# Mutating a minibinder against a DUF1474 family protein

The binder covers a long, helical surface of its target, a DUF1474 family protein from the Terrabacteria group. This surface is rich in acidic side chains, with hydrophobic patches and a few basic residues among them.

Target sequence: MITKLNDSDFTLNCLRDDVLFELEVIKGKIDDVLTMHVWFGDEMFNQRKLENKEELMRYAYGYNESRIQHEHTTDLLTVYLDQLSDIIKELDEGIKKIDRAHDEIGNGQHNDEQ

The starting minibinder has 93 residues and meets the target through its first two helices.

Starting sequence: RRRRRRRRRRRRYDNEARRIQVRHIRERIRALIEEAIELLEEGDDDNRPILEFLLQRLEGLLRRFFAILRRAGMSFDEAFRLRRAVDSLRARV

Predicted structure:
């Protein structure tokens, strides 16, 4: 019983001190990707119309670079979403440990039913 | 310890993001160089404003590439080769 309470306290401290920190870090990285994408939009879509040959040709010869920039944004979001998924799994596992510890305390006085 | 595993995991993701960044800026530089070469091979002086635009963009991308490589502690060999290619293109304009 005391060992299970100590494990629950340790798990809660990890959630507060470490998992929350990891969430703040990944949020910051996703904010950076959004900022990059906003700047991409400001650079590429700063006109309502392309009005002359030079403007049209600039977009034509810049097309492949812009396509690669889009892939960059997508690839980074994929990496960061995978990282976020790992953090969420760790949070879920921590909550389950706390729930099991509480269930065992409540059941210890009557019957162990799990 | 769990903190050591979290640091290893974070480092792994940071390394992957860095590789993605290097790959994509390299590809962007190469894409613009290819477009500039195509315009030069057409031989039409009317392409000069577009060529100047592409060269200006390439200068910005090269600055970014050097900064990324410096921050990552990576070799500059490819960046210098791309620098020389851009210098060669500018001399032809």
């Amino acid at each position: 019983m005391i060992t299970k309470l100590n494990d629950s306290d340790f798990t809660l401290n990890c959630l507060r001190d470490d998992v929350l920190f990891e969430l703040e870090v990944i949020k910051g990285k996703i904010d950076d990707v959004l900022t990059m994408h906003v700047w991409f939009g400001d650079e590429m879509f700063n006109q309502r119309k392309l009005e002359n040959k030079e403007e049209l040709m600039r977009y034509a010869y810049g097309y492949n670079e812009s396509r690669i920039q889009h892939e960059h944004t997508t690839d980074l979001l994929t990496v960061y979403l995978d990282q976020l998924s790992d953090i969420i799994k760790e949070l879920d596992e921590g909550i389950k440990k706390i729930d099991r510890a509480h269930d065992e305390i409540g059941n210890g006085q009557h019957n162990d039913e799990q | 310890r769990r903190r050591r595993r979290r640091r290893r995991r974070r480092r792994r993701y940071d390394n992957e993001a860095r590789r993605i960044q290097v790959r994509h800026i390299r590809e962007r530089i190469r894409a613009l160089i290819e477009e500039a070469i195509e315009l030069l091979e057409e031989g039409d002086d009317d392409n000069r404003p577009i060529l100047e635009f592409l060269l200006q963009r390439l200068e910005g991308l090269l600055r970014r590439f050097f900064a990324i490589l410096r921050r990552a502690g990576m070799s500059f060999d490819e960046a210098f080769r791309l620098r020389r290619a851009v210098d060669s293109l500018r001399a032809r304009v």

All structures and binding effects described here are computed, and nothing has been measured. Each design adds a mutation to the current lead, the best sequence so far, and is compared with it.

## Design 1: E35W

Binder E35, in helix 1, rests against target Y61. What happens with tryptophan there?

Prediction: Computed binding goes down, and E35 stays. W35 touches target Y61 and G62, but binder A31 loses target N64. The bulky ring may disturb the neighboring fit.

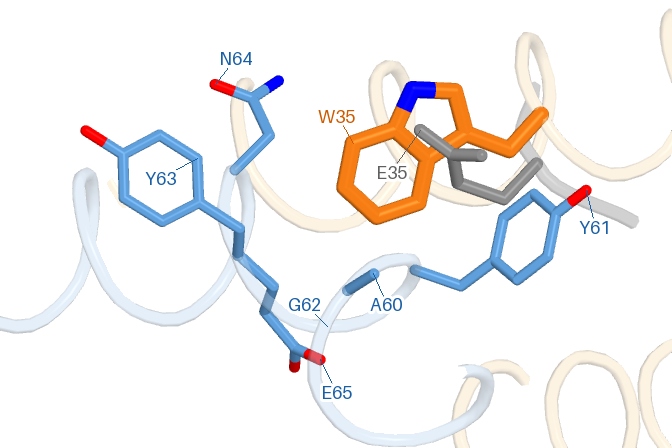
E35W near target Y61, G62 and N64, with the old side chain gray, the new one orange and target residues blue. Only one of the repeated predictions is pictured each time, with dashes for its possible hydrogen bonds; the text goes by what most predictions agree on, which may be fewer bonds.

## Design 2: H24Q

Binder H24, in helix 1, lies against target I68, E71 and H72 and hydrogen-bonds to D75. Can glutamine take its place?

Prediction: The calculation strongly disfavors it, so H24 stays. No reliable bound arrangement emerges. Flexible glutamine probably cannot reproduce the ring's combination of packing and hydrogen bonding.

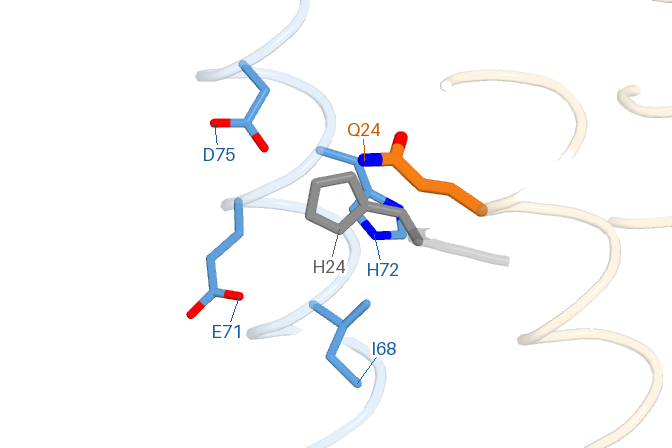
H24Q with target I68, E71, H72 and D75.

## Design 3: I50V

Binder I50, in helix 2, touches target M57 and Y61. How does the smaller valine fare?

Prediction: It comes out ahead, and I50V joins the current lead. V50 sits against target E54, M57 and R58. Binder E42 gains a hydrogen bond to target Y61, while binder P49 and A31 reach target E54 and E65, respectively. Trimming the side chain may let its neighbors settle closer.

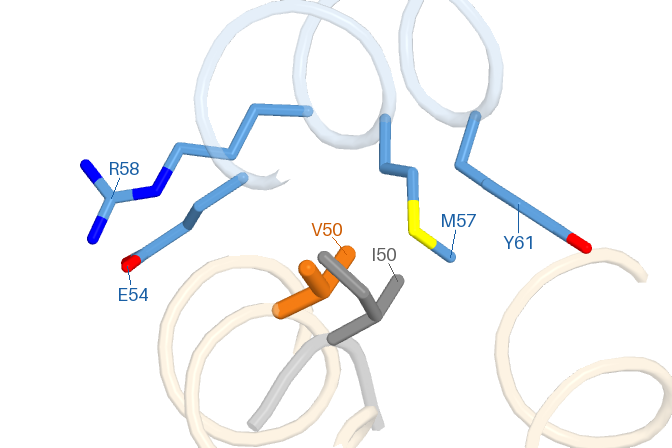
I50V with target E54, M57, R58 and Y61.

## Design 4: E35F

Binder E35 still leans on target Y61. What does phenylalanine do beside that ring?

Prediction: Computed binding drops sharply, and the mutation is set aside. The complex is too uncertain to read contacts from. As with tryptophan, a rigid hydrophobic ring may be a poor substitute for flexible, polar glutamate.

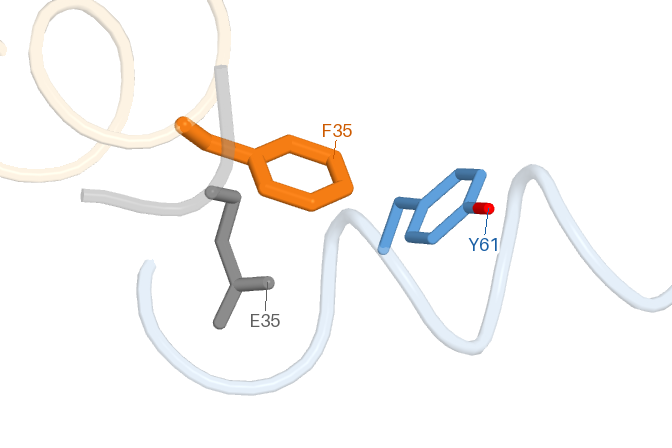
E35F beside target Y61.

## Design 5: N47S

Binder N47, in helix 2, only grazes target M57. Does serine make a difference?

Prediction: The calculation favors it, and the current lead now carries I50V and N47S. S47 also just brushes target M57, but binder D46 gains a salt bridge to target K53. The benefit may therefore come from repositioning a neighbor.

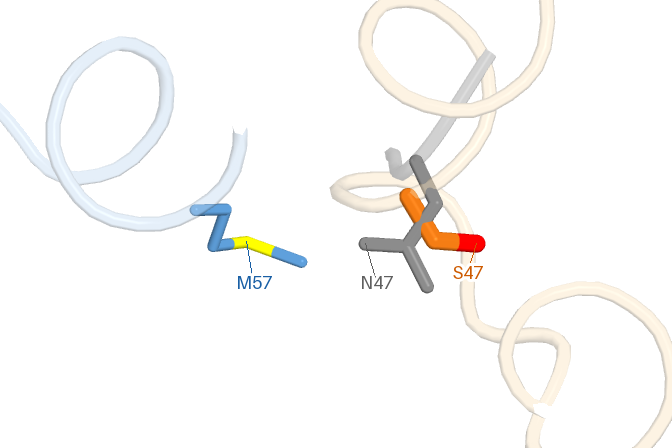
N47S beside target M57.

## Design 6: A85T

Binder A85, in helix 3, has no lasting contact with the target. What follows from making it threonine?

Prediction: Computed binding is essentially unchanged, and A85 stays. T85 also makes no consistent contact, which probably explains the result.

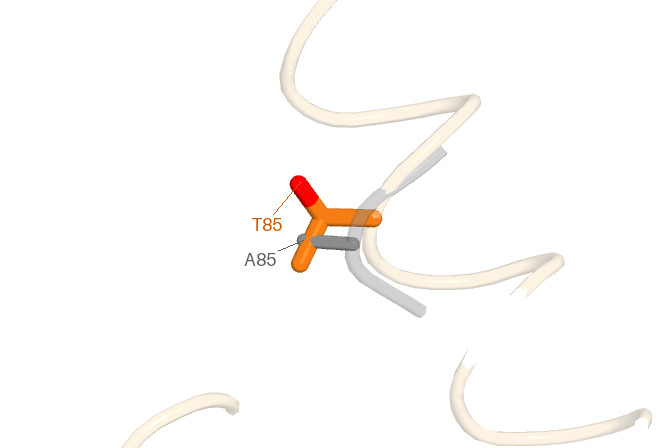
A85T, with no target residue near enough to draw.

## Design 7: E35L

Leucine is closer to glutamate in size than the aromatic residues are. How does it do in place of binder E35, against target Y61?

Prediction: It comes out far behind and is dropped. L35 still touches target Y61, but binder R28, E42 and D46 lose contacts with target Q69, Y61 and K53, respectively. All three hydrophobic replacements are disfavored, suggesting that polarity or charge matters here.

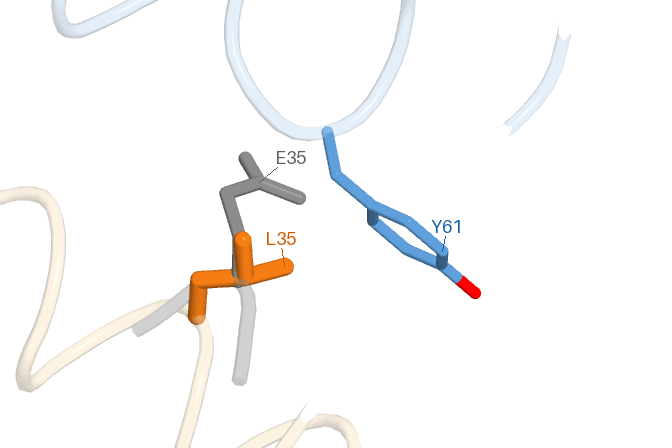
E35L beside target Y61.

## Design 8: R28L

Binder R28, in helix 1, lies along target E65, I68 and Q69, with a salt bridge to E65 and a hydrogen bond to Q69. What if it becomes leucine?

Prediction: Computed binding falls steeply, so R28 stays. L28 keeps the packing against target E65 and I68 but cannot make the polar links, whose loss is the likely cost.

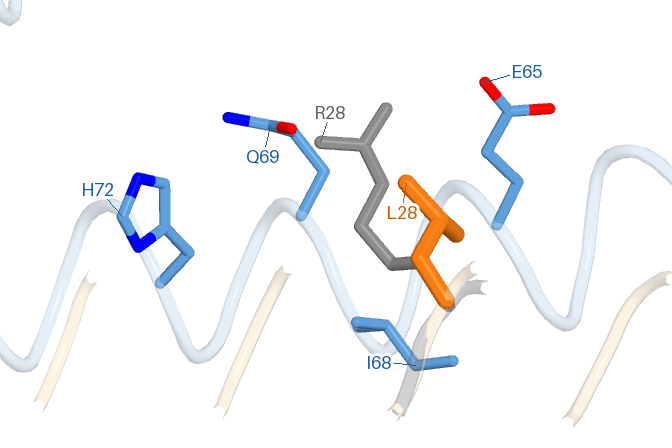
R28L with target E65, I68, Q69 and H72.

## Design 9: R2I

Binder R2, at the start of helix 1, sits near another positive charge, target K97. What is the effect of uncharged isoleucine?

Prediction: The design comes out about level and is not kept. I2 removes the pairing of like charges and skims target E90. Any repulsion at this helix end was probably minor.

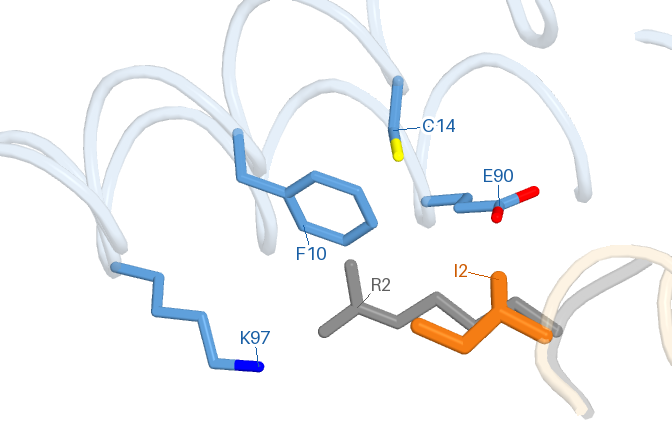
R2I with target F10, C14, E90 and K97.

## Design 10: A31E

Binder A31, in helix 1, sets its methyl group against target N64. How does glutamate compare?

Prediction: It is heavily disfavored, and A31 stays. The calculation finds no dependable placement for the binder. Glutamate may crowd the site, and its charge may also repel target E65.

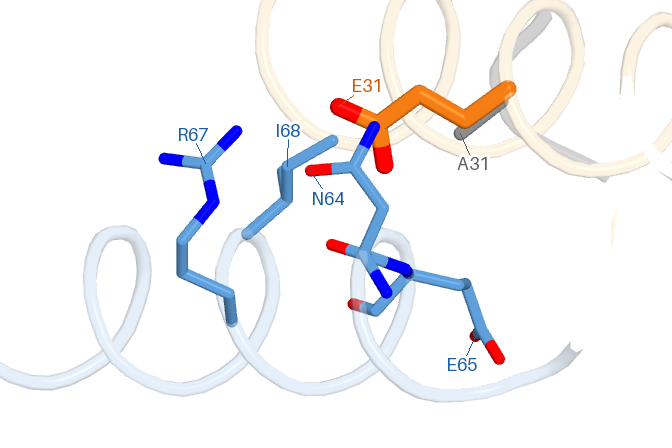
A31E, laid onto the earlier design's pose, with target N64, E65, R67 and I68.

## Design 11: A31L

Leucine adds size without charge. What happens when it replaces binder A31 against target N64?

Prediction: This design lands far behind and is discarded. L31 still meets target N64, and binder V50 shifts from target R58 toward Y61. Binder R28 loses its packing with target Q69, and binder E42 its hydrogen bond to target Y61. Extra bulk seems to unsettle the surrounding interface.

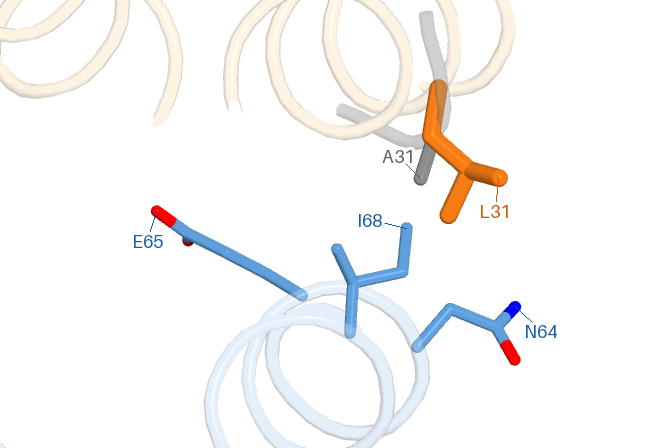
A31L with target N64, E65 and I68.

## Design 12: R28W

Binder R28 makes polar links to target E65 and Q69 and rests on I68. Can tryptophan, which also donates a hydrogen bond, stand in?

Prediction: The calculation disfavors it by a wide margin, and arginine remains. W28 touches target E65 and I68 and hydrogen-bonds to E65, while nearby contacts rearrange. As with leucine, the salt bridge and the bond to target Q69 are gone, probably the main loss.

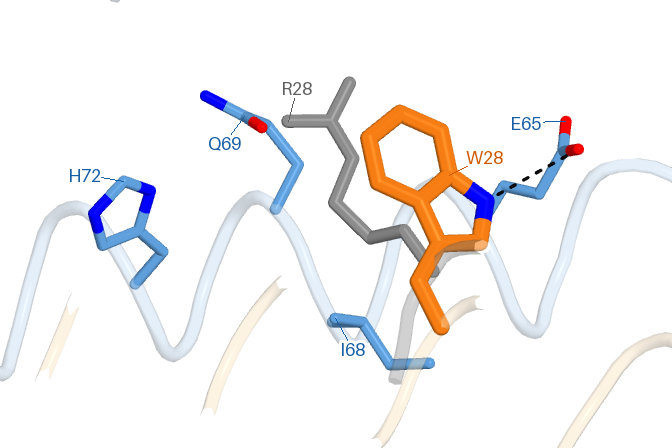
R28W with target E65, I68, Q69 and H72.

## Design 13: A31H

Histidine offers a polar ring. How does it fare where binder A31 meets target N64?

Prediction: Computed binding goes far down, so alanine is retained. H31 rests on target I68 instead, binder V50 picks up target Y61, and binder R28 loses its packing with target Q69. Acidic, hydrophobic and polar replacements all fall behind, pointing to size as the shared problem.

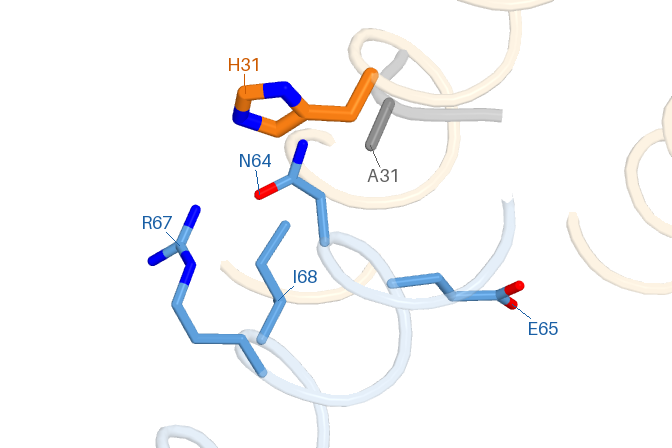
A31H with target N64, E65, R67 and I68.

## Design 14: F76L

Binder F76, in helix 3, makes no persistent target contact. Does a change to leucine matter?

Prediction: The calculation has no clear preference, and F76 stays. L76 likewise lies off the interface, which presumably explains the tie.

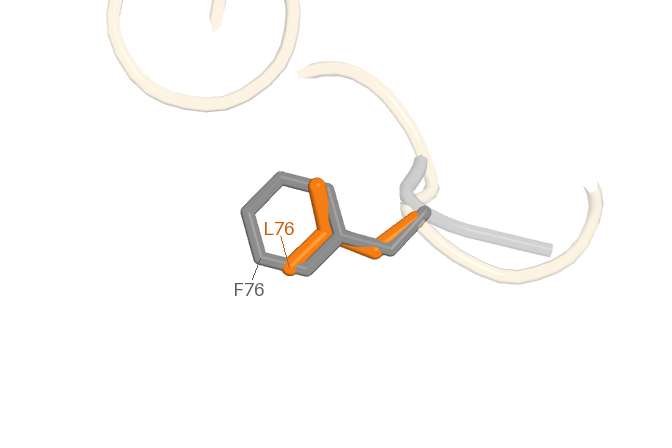
F76L, with no target residue close enough to show.

## Design 15: Y13T

Binder Y13, in helix 1, spans target D82, Q83 and D86, hydrogen-bonding to D86 and the backbone of D82. What does threonine, with its own hydroxyl, do here?

Prediction: It comes out far behind, and Y13 is kept. T13 touches only target Q83. Binder R6 gains a salt bridge to target E22, while binder R9 loses its bridge to target E90. Threonine is probably too short to reach tyrosine's hydrogen-bond partners.

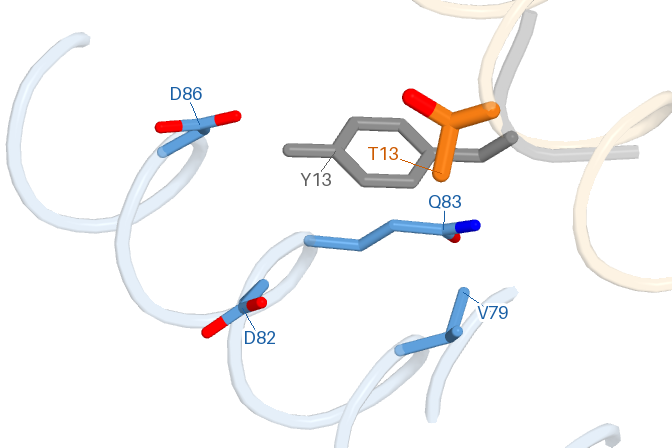
Y13T with target V79, D82, Q83 and D86.

## Design 16: L39W

Binder L39, in helix 1, sits against target Y61. What comes of giving it tryptophan's broader surface?

Prediction: The mutation is strongly disfavored and left out. W39 touches target Y61, as binder V50 now does, but binder E35 and E42 lose that tyrosine and binder P49 loses target E54. The large ring appears to displace its neighbors.

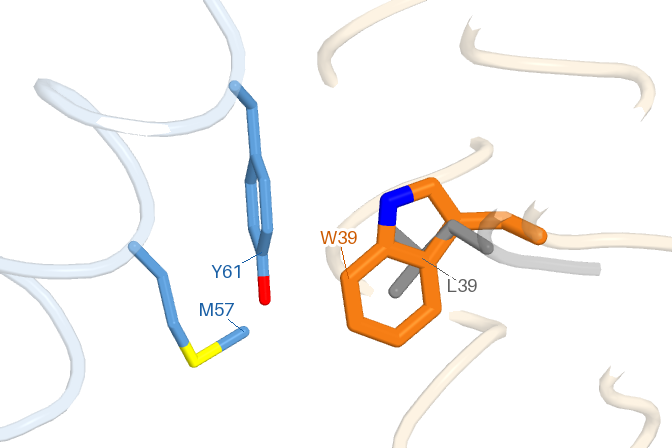
L39W with target M57 and Y61.

## Design 17: R3K

In the current lead, binder R3 in helix 1 makes only glancing contact with target D18. How does lysine compare?

Prediction: Computed binding holds about steady, and R3 stays. K3 is just as loosely engaged with target D18, while binder E38 gains contact with target Y61. Keeping the charge at a peripheral site probably changes little.

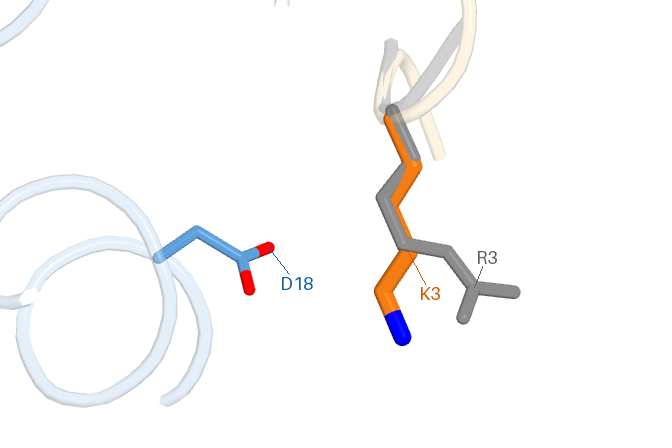
R3K beside target D18.

## Design 18: R57H

Binder R57, in helix 2, forms salt bridges with target E43 and E65 and lies against the latter. What happens with histidine?

Prediction: The design trails the current lead by a long way, so R57 remains. H57 offers only a hydrogen bond to target E65. Shorter and mostly uncharged, histidine probably cannot bridge the acidic pair.

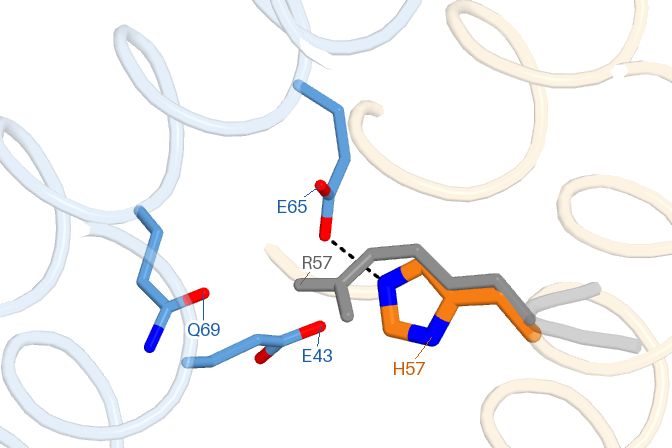
R57H with target E43, E65 and Q69.

## Design 19: Q21H

Binder Q21, in helix 1, scarcely reaches target H72. What does histidine do at this position?

Prediction: Computed binding goes up, and Q21H joins the current lead. H21 hydrogen-bonds to target H72 and rests on target L76. Target H72 also gains packing from binder I25 and a hydrogen bond from binder R28. The ring seems to suit a site with both polar and hydrophobic partners.

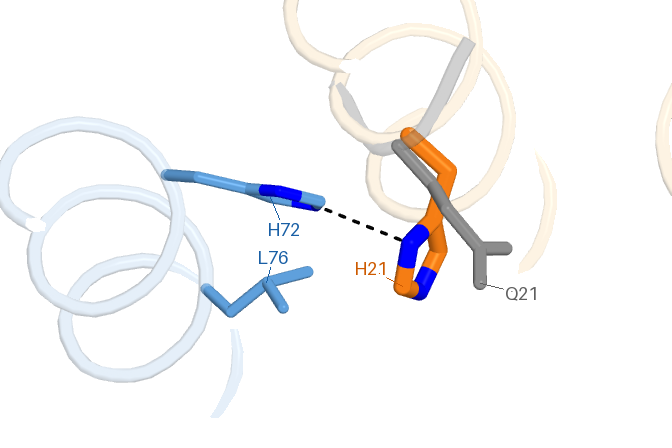
Q21H with target H72 and L76.

## Q21H, N47S and I50V together

The best design overall carries Q21H, N47S and I50V. It comes out far ahead of the starting binder in the prediction, and its interface is modelled with confidence.

Final sequence: RRRRRRRRRRRRYDNEARRIHVRHIRERIRALIEEAIELLEEGDDDSRPVLEFLLQRLEGLLRRFFAILRRAGMSFDEAFRLRRAVDSLRARV

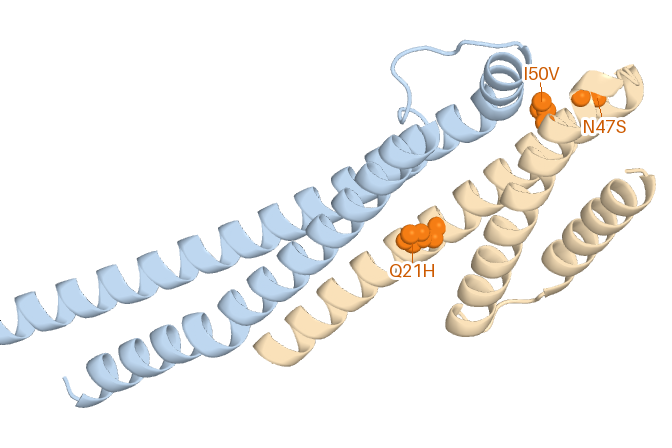
The whole final complex, with the target pale blue, the binder pale orange and the side chains changed by Q21H, N47S and I50V as orange spheres.

## What this target wants from a binder

The predictions favor side chains that combine packing with polar bonds to this acidic surface. On the binder, that means long, positive arginines at 28 and 57 around target E65, a tyrosine at 13 reaching target D82 and D86, and histidines at 21 and 24 beside target H72 and D75.

Near target Y61 and N64, the calculation prefers a close fit without added bulk: binder alanine at 31, glutamate at 35, leucine at 39 and valine at 50. Serine at binder position 47 is also favored, perhaps through its neighbor's salt bridge.

The changes to avoid, by these predictions, are enlarging binder positions 31 or 39, making 35 hydrophobic, and giving up the polar links of 13, 24, 28 or 57. The mutations tried at binder positions 2, 3, 76 and 85, at the edge of the interface or outside it, leave computed binding about the same.